Designing a minibinder against ArdR

The target is the Enterobacteriaceae antirestriction protein ArdR, or possibly one domain of it: MINIREEDKHKYGEEVYHHFRRQGNHRWDTFIYRNESDIYTVIFRHSYNKIFPDGVKRSQIRDEKMIKAKGIKSLRDADYPDYKDVHILKESAFYKSRVEGDIDER

The starting binder has 90 residues: GPLDFFNDENVERLAVDTLEYMKREGMDISKLGSMDEDEMEDVLIVVKNIVFDALLEAGIKPRKKPIPDEIYDDFVKKAGERLKELAREQ

The two are predicted to dock like this:
């Protein structure tokens, strides 16, 4: 079984943020990775469970949006979708201390 | 408003839609009306997917504005119970 999270770390670098929430059989994940070149990768992933006619339950990815940003300023100013998860990100300790805190230094 | 979707008329409609979907897909409905909580777990996944697609068709987008869990969970439970009643009438 392929581990998508480990593949993402290999592709995009260190996982610096993760949040998820659920409603029913649907799940929304937000990941942020940072590589050695200070490129951030933000992934918004929507997945769900489905019962197929043969009775087998399988998890499916319904939608995924990816944003690339070089450096903290670009990460702050990125063109984020209109998701509740974006608001949750912006209220997180990671965002306030690392993204806003670093930029506001005099 | 978007919470108007979670009413008794839509409980009935989505239970009927779920039953018709299960019939078309060849899923076994013969024991539906007598299923216990564990057996209903997978059936409720079918109900939840029918409900979620109907929400999107109605312009309701949980990703932008989450539905309060109490409202959603109650609606799904009601639809599941109505589905069992409909299956007993078959």
């Amino acid at each position: 079984m392929i581990n998508i999270r480990e593949e993402d770390k290999h592709k995009y670098g260190e996982e610096v943020y993760h949040h998820f929430r659920r409603q029913g059989n649907h799940r929304w994940d937000t990941f942020i990775y940072r590589n050695e070149s200070d490129i951030y990768t933000v992934i918004f992933r929507h997945s769900y469970n489905k019962i197929f006619p043969d009775g087998v339950k399988r998890s499916q990815i319904r939608d995924e949006k990816m944003i690339k940003a070089k450096g903290i300023k670009s990460l702050r100013d990125a063109d984020y979708p209109d998701y509740k998860d974006v608001h949750i990100l912006k209220e997180s300790a990671f965002y306030k201390s690392r993204v806003e805190g670093d930029i506001d230094e005099r | 408003g978007p919470l108007d979707f979670f009413n008794d008329e839509n409980v009935e409609r989505l239970a009927v839609d779920t039953l018709e979907y299960m019939k078309r897909e060849g899923m076994d409905i013969s024991k539906l009306g007598s299923m216990d909580e564990d057996e209903m777990e997978d059936v409720l996944i079918v109900v939840k997917n029918i409900v979620f697609d109907a929400l999107l068709e109605a312009g309701i987008k949980p990703r932008k504005k989450p539905i309060p869990d109490e409202i959603y969970d109650d609606f799904v439970k009601k639809a599941g119970e109505r589905l069992k009643e409909l299956a007993r009438e078959q």

The site consists mostly of strands and loops. The binder's second helix lies across target N25, H26, W28, I51 and R62, and the following loop runs past target R21 and D82 to K84. All structures and effects here are computed predictions, assessed at the interface rather than measured. Changes always name binder residues, and each candidate is built from and compared with the parent sequence, the best design so far.

Binder D42, in the second helix, touches target I51, while loop residue R63 lies against target W28 and Y83 and pairs with target D63. What does D42N+R63Q mean for binding? Enhanced binding is predicted, and this becomes the parent sequence. N42 still touches I51, and Q63 keeps both ring contacts and its backbone hydrogen bonds to target R21 and K84. The lost salt bridge seems dispensable, but the contacts do not explain the gain.

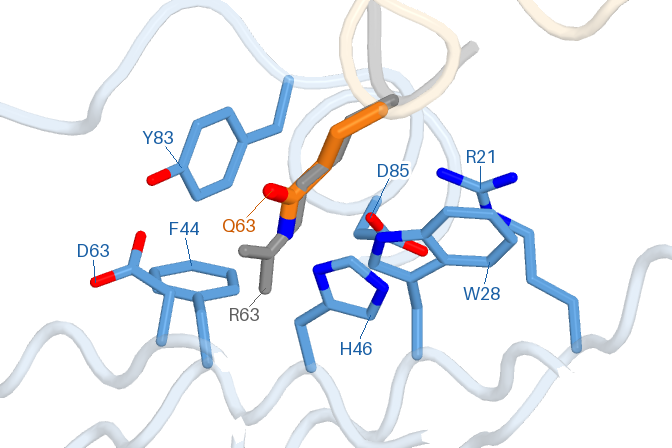
R63Q is shown with the old side chain gray, the new one orange, and target residues, including W28, D63 and Y83, blue. Only one of the repeated predictions is pictured each time, with dashes for its possible hydrogen bonds; the text counts only contacts that most of the models share.

Binder F52, in the second helix, nestles among target H26, W28, H46 and R62, and Q63 meets target W28 and Y83. What would you expect from F52H+Q63W? It probably weakens binding greatly. No reliable complex emerges. Polar histidine may suit the aromatic patch poorly, or tryptophan may crowd the loop.

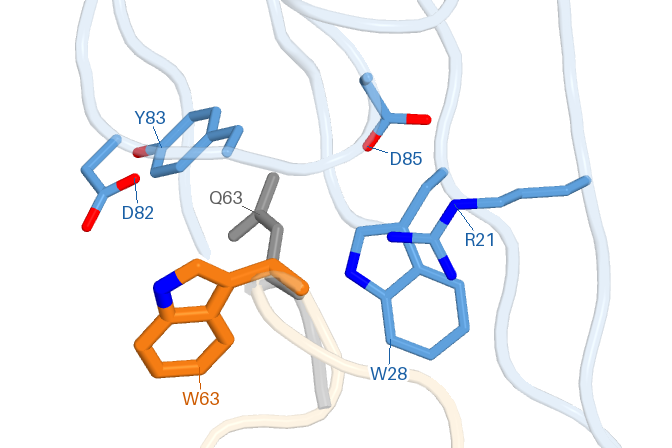
Q63W is shown near target R21, W28 and Y83.

Binder I45 touches target N25, N49, I51 and K57, and loop residue K64 forms a salt bridge with target D82. Does I45V+K64P bind better or worse than the parent sequence? Far worse, by prediction. V45 no longer reaches K57, P64 meets target K84 instead of D82, and binder Q63 loses Y83 and both backbone hydrogen bonds. Rigid proline may distort the loop.

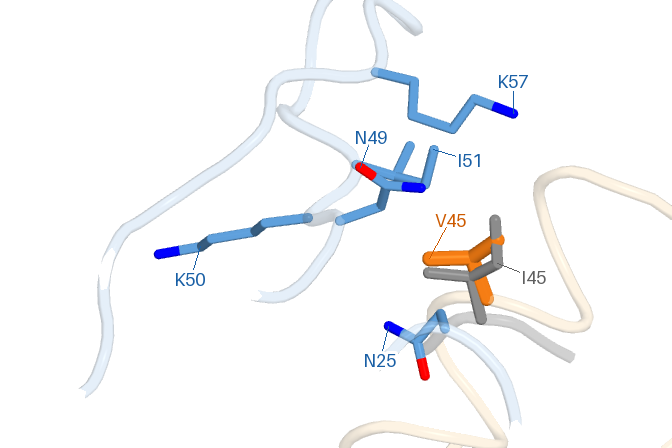
I45V is shown beside target N25, N49, I51 and K57.

Binder Y21, in the first helix, grazes target K50, while K48 rests on target N25 and F52 occupies the aromatic patch. What follows from Y21L+K48E+F52W? Predicted binding is essentially unaltered, and the parent sequence stays. L21 makes no lasting contact, E48 adds target G24 and a hydrogen bond to N25's backbone, and W52 hydrogen-bonds to H26. These gains may offset lost loop contacts with target W28 and R21.

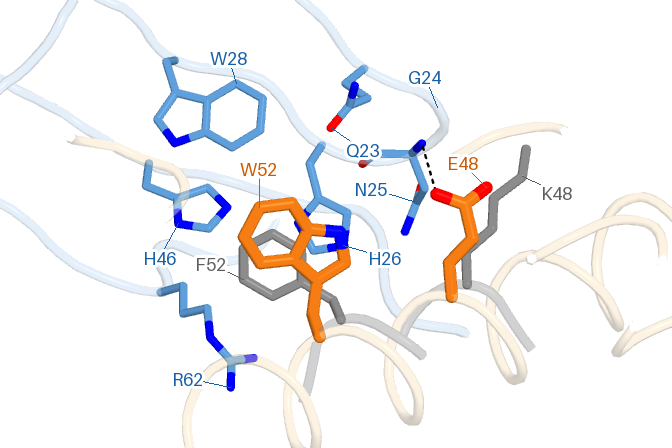
F52W and K48E are shown with target G24, N25, H26, W28 and H46.

Binder I45 lies against target I51 and its neighbors, and D53, two turns along, pairs with target R62. What might I45V+D53S do to binding strength? Probably weaken it severely. The binder's placement becomes uncertain. Serine cannot supply the negative charge and valine fills less space, so either could be responsible.

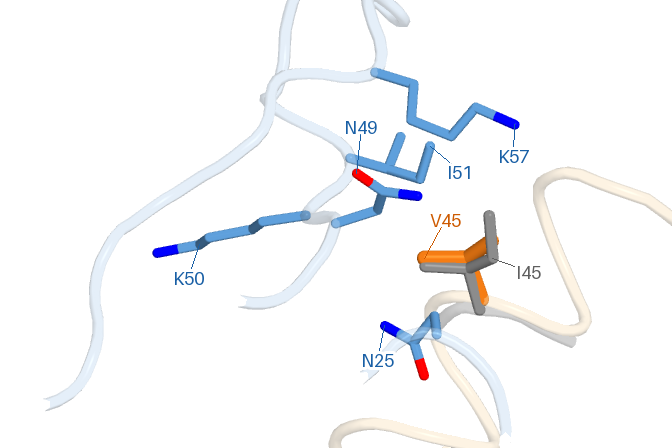
I45V is shown with target N25, I51 and K57.

Binder E41, in the second helix, has no regular target contact, whereas F52 meets target H26, W28, H46 and R62. Is E41V+F52L better or worse? Much worse, in the model. V41 stays out of contact, and L52 retains only H26. Short, branched leucine may fit this patch poorly, though valine could also unsettle the helix.

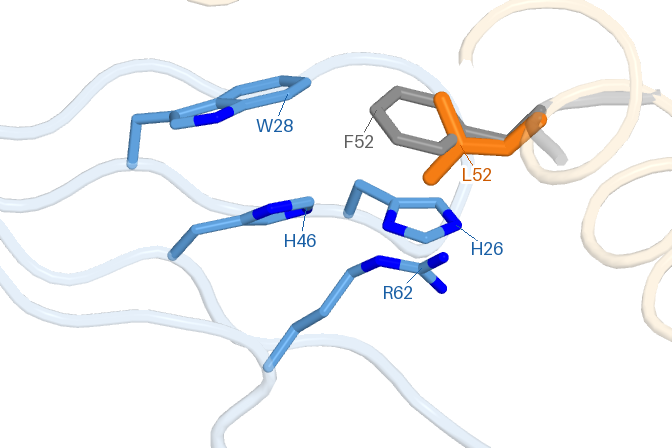
F52L is shown among target H26, W28, H46 and R62.

Binder N49, in the second helix, hydrogen-bonds to target N25, H26 and the backbone of target N49, while K64 pairs with target D82. What is the consequence of N49L+K64Y? Sharply reduced binding is predicted, with no trustworthy arrangement of the chains. Leucine's side chain cannot form hydrogen bonds, a plausible cause, although K64's charge disappears too.

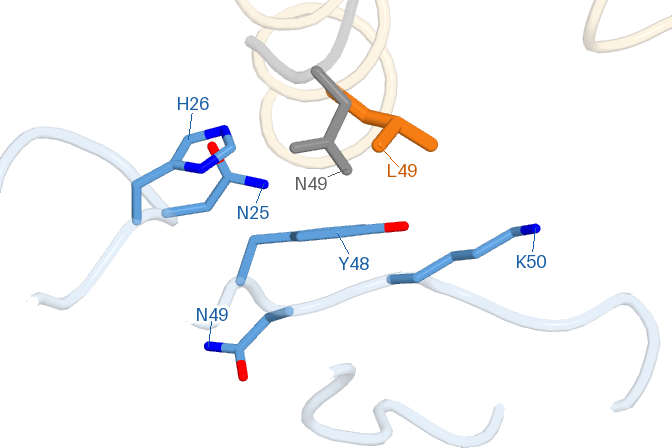
N49L is shown beside target N25, H26, Y48 and N49.

Binder E25, in the first helix, brushes target P53, while D53 pairs with target R62 and L56 skims that same arginine. What would you expect of E25S+D53I+L56M? Probably much weaker binding. The model finds no convincing placement. Isoleucine puts a hydrocarbon where R62 had an acidic partner, which may be the main cost.

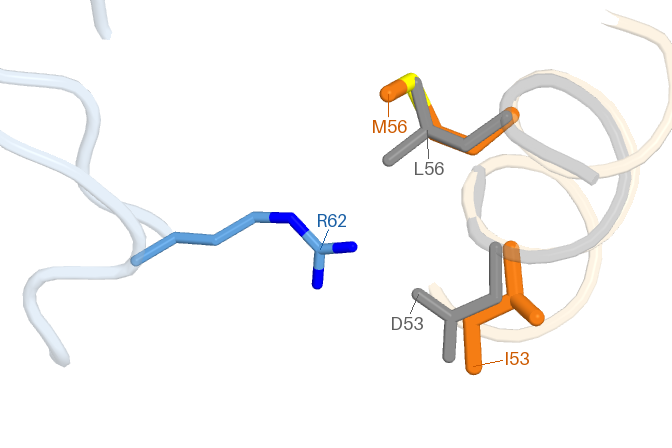
D53I and L56M are shown beside target R62.

Binder N49 hydrogen-bonds around target N25 and H26, and K64 reaches target D82. Does N49S+K64M leave binding better or worse? Far worse, as computed, without a dependable complex. Serine is polar but may be too short to replace the amide's bonds, and methionine's share is unknown.

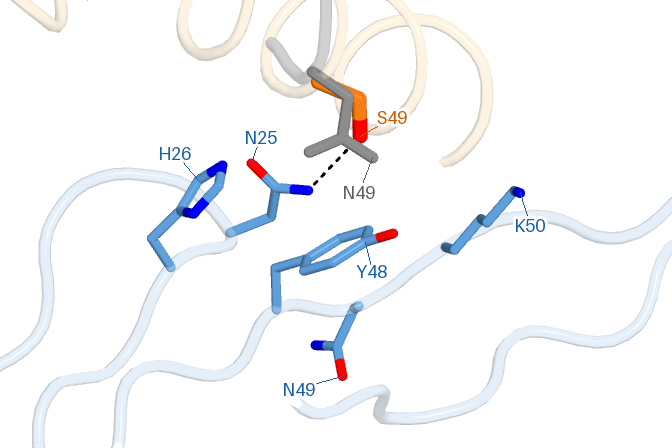
N49S is shown with target N25, H26, Y48 and N49.

Along the second helix, binder V46 touches target I51, K48 touches target N25, and L56 just reaches target R62. How does V46I+K48E+L56E affect binding? It is predicted to enhance it, and all three changes enter the parent sequence. I46 stays on I51, E48 adds target G24 and a hydrogen bond to N25's backbone, and E56 gives R62 a second salt bridge. The new bonds plausibly outweigh the loss of I45's contact with target K57 and F52's with R62, though no change is tested alone.

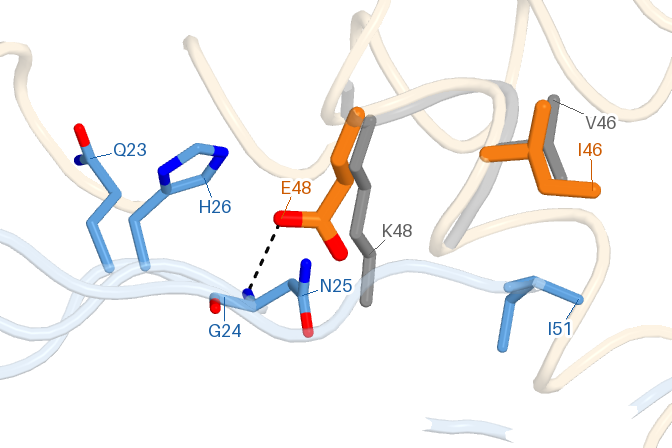
K48E and V46I are shown with target G24, N25 and I51.

In the binder's loop, K64 pairs with target D82 and P66 rests on target K84. What would K64L+P66I do to binding strength? Probably weaken it. L64 touches D82 and Y83 without a salt bridge, I66 stays on K84, and binder Q63 loses its bond to target R21. Removing proline may loosen the loop, but the contacts leave the cause open.

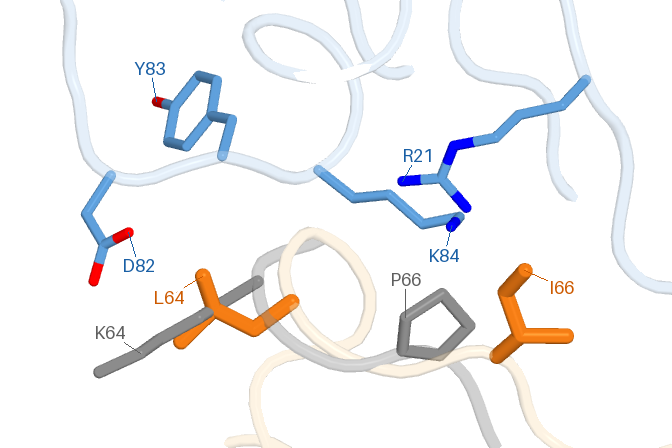
K64L and P66I are shown near target R21, D82, Y83 and K84.

Binder N42 touches target I51, F52 meets target H26, W28 and H46, and K64 pairs with target D82. Is N42V+F52M+K64V better or worse? Neither; predicted binding looks about equal, so the parent sequence stands. V42 keeps I51, M52 touches H26 and R62, and V64 touches D82. Flexible methionine may adapt where leucine does not, and the D82 salt bridge appears optional in this combination.

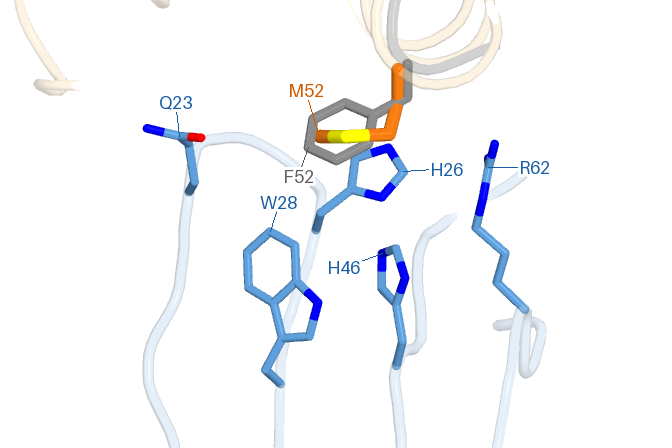
F52M is shown among target H26, W28, H46 and R62.

Binder E37, in a loop, and A79, in the third helix, make no sustained target contact. What comes of E37D+A79V? Computed binding is about unaltered, and neither change is kept. Both new residues also stay clear of the target, which likely explains the result.

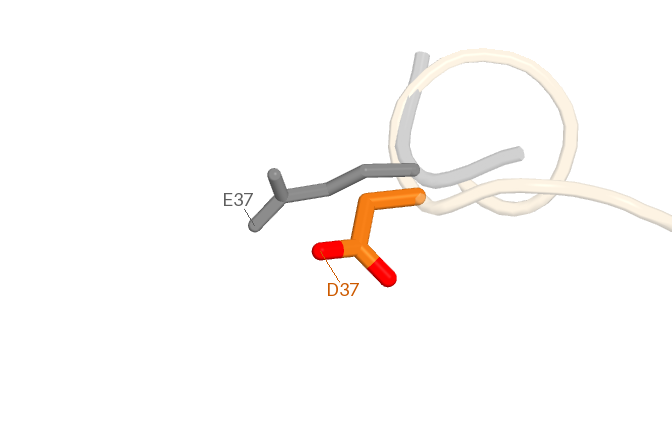
E37D is shown, with no target residue near enough to draw.

Binder N49 hydrogen-bonds to target N25 and H26, D53 pairs with target R62, and P66 touches target K84. What do you expect from N49D+D53N+P66N? Probably weaker binding. D49 trades its hydrogen bonds for a salt bridge with R62, N53 holds R62 by a hydrogen bond, and N66 adds one to target R21. Aspartate lacks the amide's hydrogen donor, and the new bonds may not compensate.

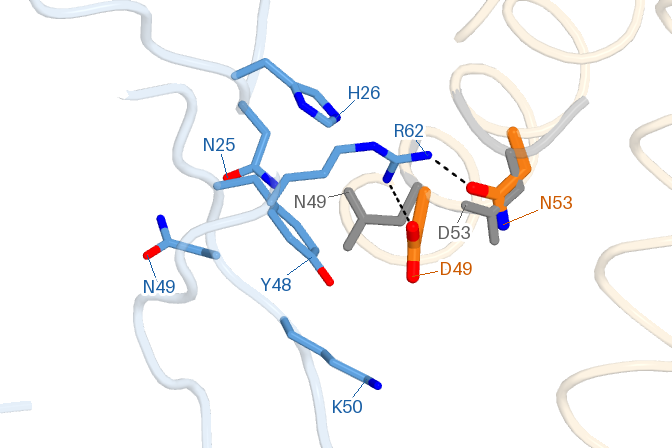
N49D and D53N are shown with target N25, H26 and R62.

Binder P66 rests on target K84, and Y72, in the third helix, now lies against target Q23. Does P66H+Y72E bind better or worse? Far worse, the prediction says. H66 only grazes K84, E72 still meets Q23, and binder E48 gains target H26. The loop loses its bonds to target R21 and D82, suggesting that proline or tyrosine helps position it.

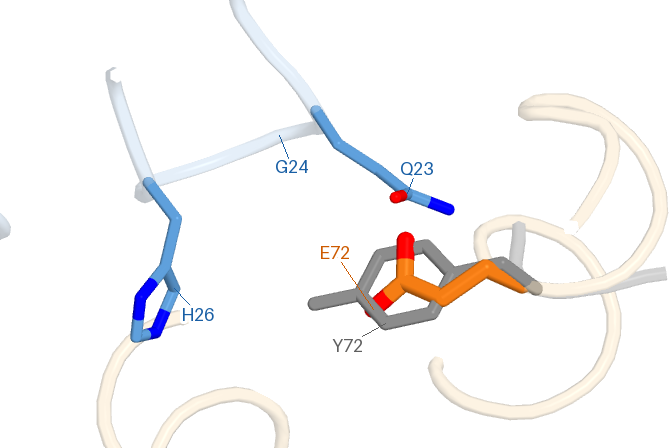
Y72E is shown near target Q23, G24 and H26.

Binder E25 skims target P53, P66 touches target K84, and Y72 touches target Q23. What is the effect of E25K+P66A+Y72A? Greatly reduced binding is predicted. K25 and A66 make no stable contact, A72 scarcely reaches Q23, and the binder shifts, losing contacts with target P53, N25 and H46. The small alanines may remove support for the whole arrangement.

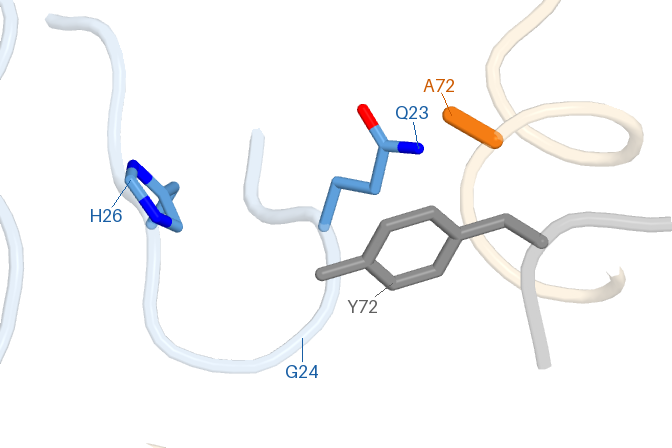
Y72A is shown beside target Q23, G24 and H26.

The best design carries D42N+V46I+K48E+L56E+R63Q and is predicted to bind far better than the start, with a confidently modelled interface: GPLDFFNDENVERLAVDTLEYMKREGMDISKLGSMDEDEMENVLIIVENIVFDALEEAGIKPQKKPIPDEIYDDFVKKAGERLKELAREQ

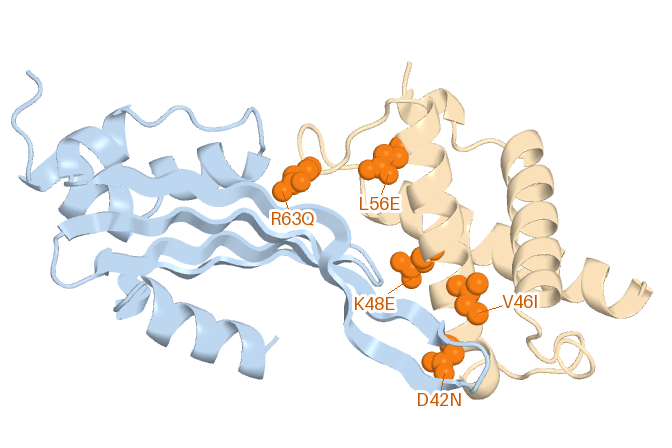
The final complex has the target in pale blue, the binder in pale orange, and side chains that differ from the start as orange spheres.

Because every candidate combines changes, preferences at single positions remain inferences. On the binder's second helix, the predictions favor isoleucines at 45 and 46 against target I51, glutamate at 48 by target N25, and asparagine at 49 to bond with target N25 and H26. They favor phenylalanine at 52 against target H26, W28 and H46, with tryptophan or methionine apparently tolerated, and acidic residues at 53 and 56 for target R62.

Beyond that helix, they favor glutamine at 63 against target W28 and Y83, proline at 66 on target K84, and tyrosine at 72 by target Q23. Lysine at 64 suits target D82, though valine can apparently serve. The predictions argue against replacing binder N49, D53, P66 or Y72, shortening I45, or placing histidine or leucine at 52, tryptophan at 63 or proline at 64.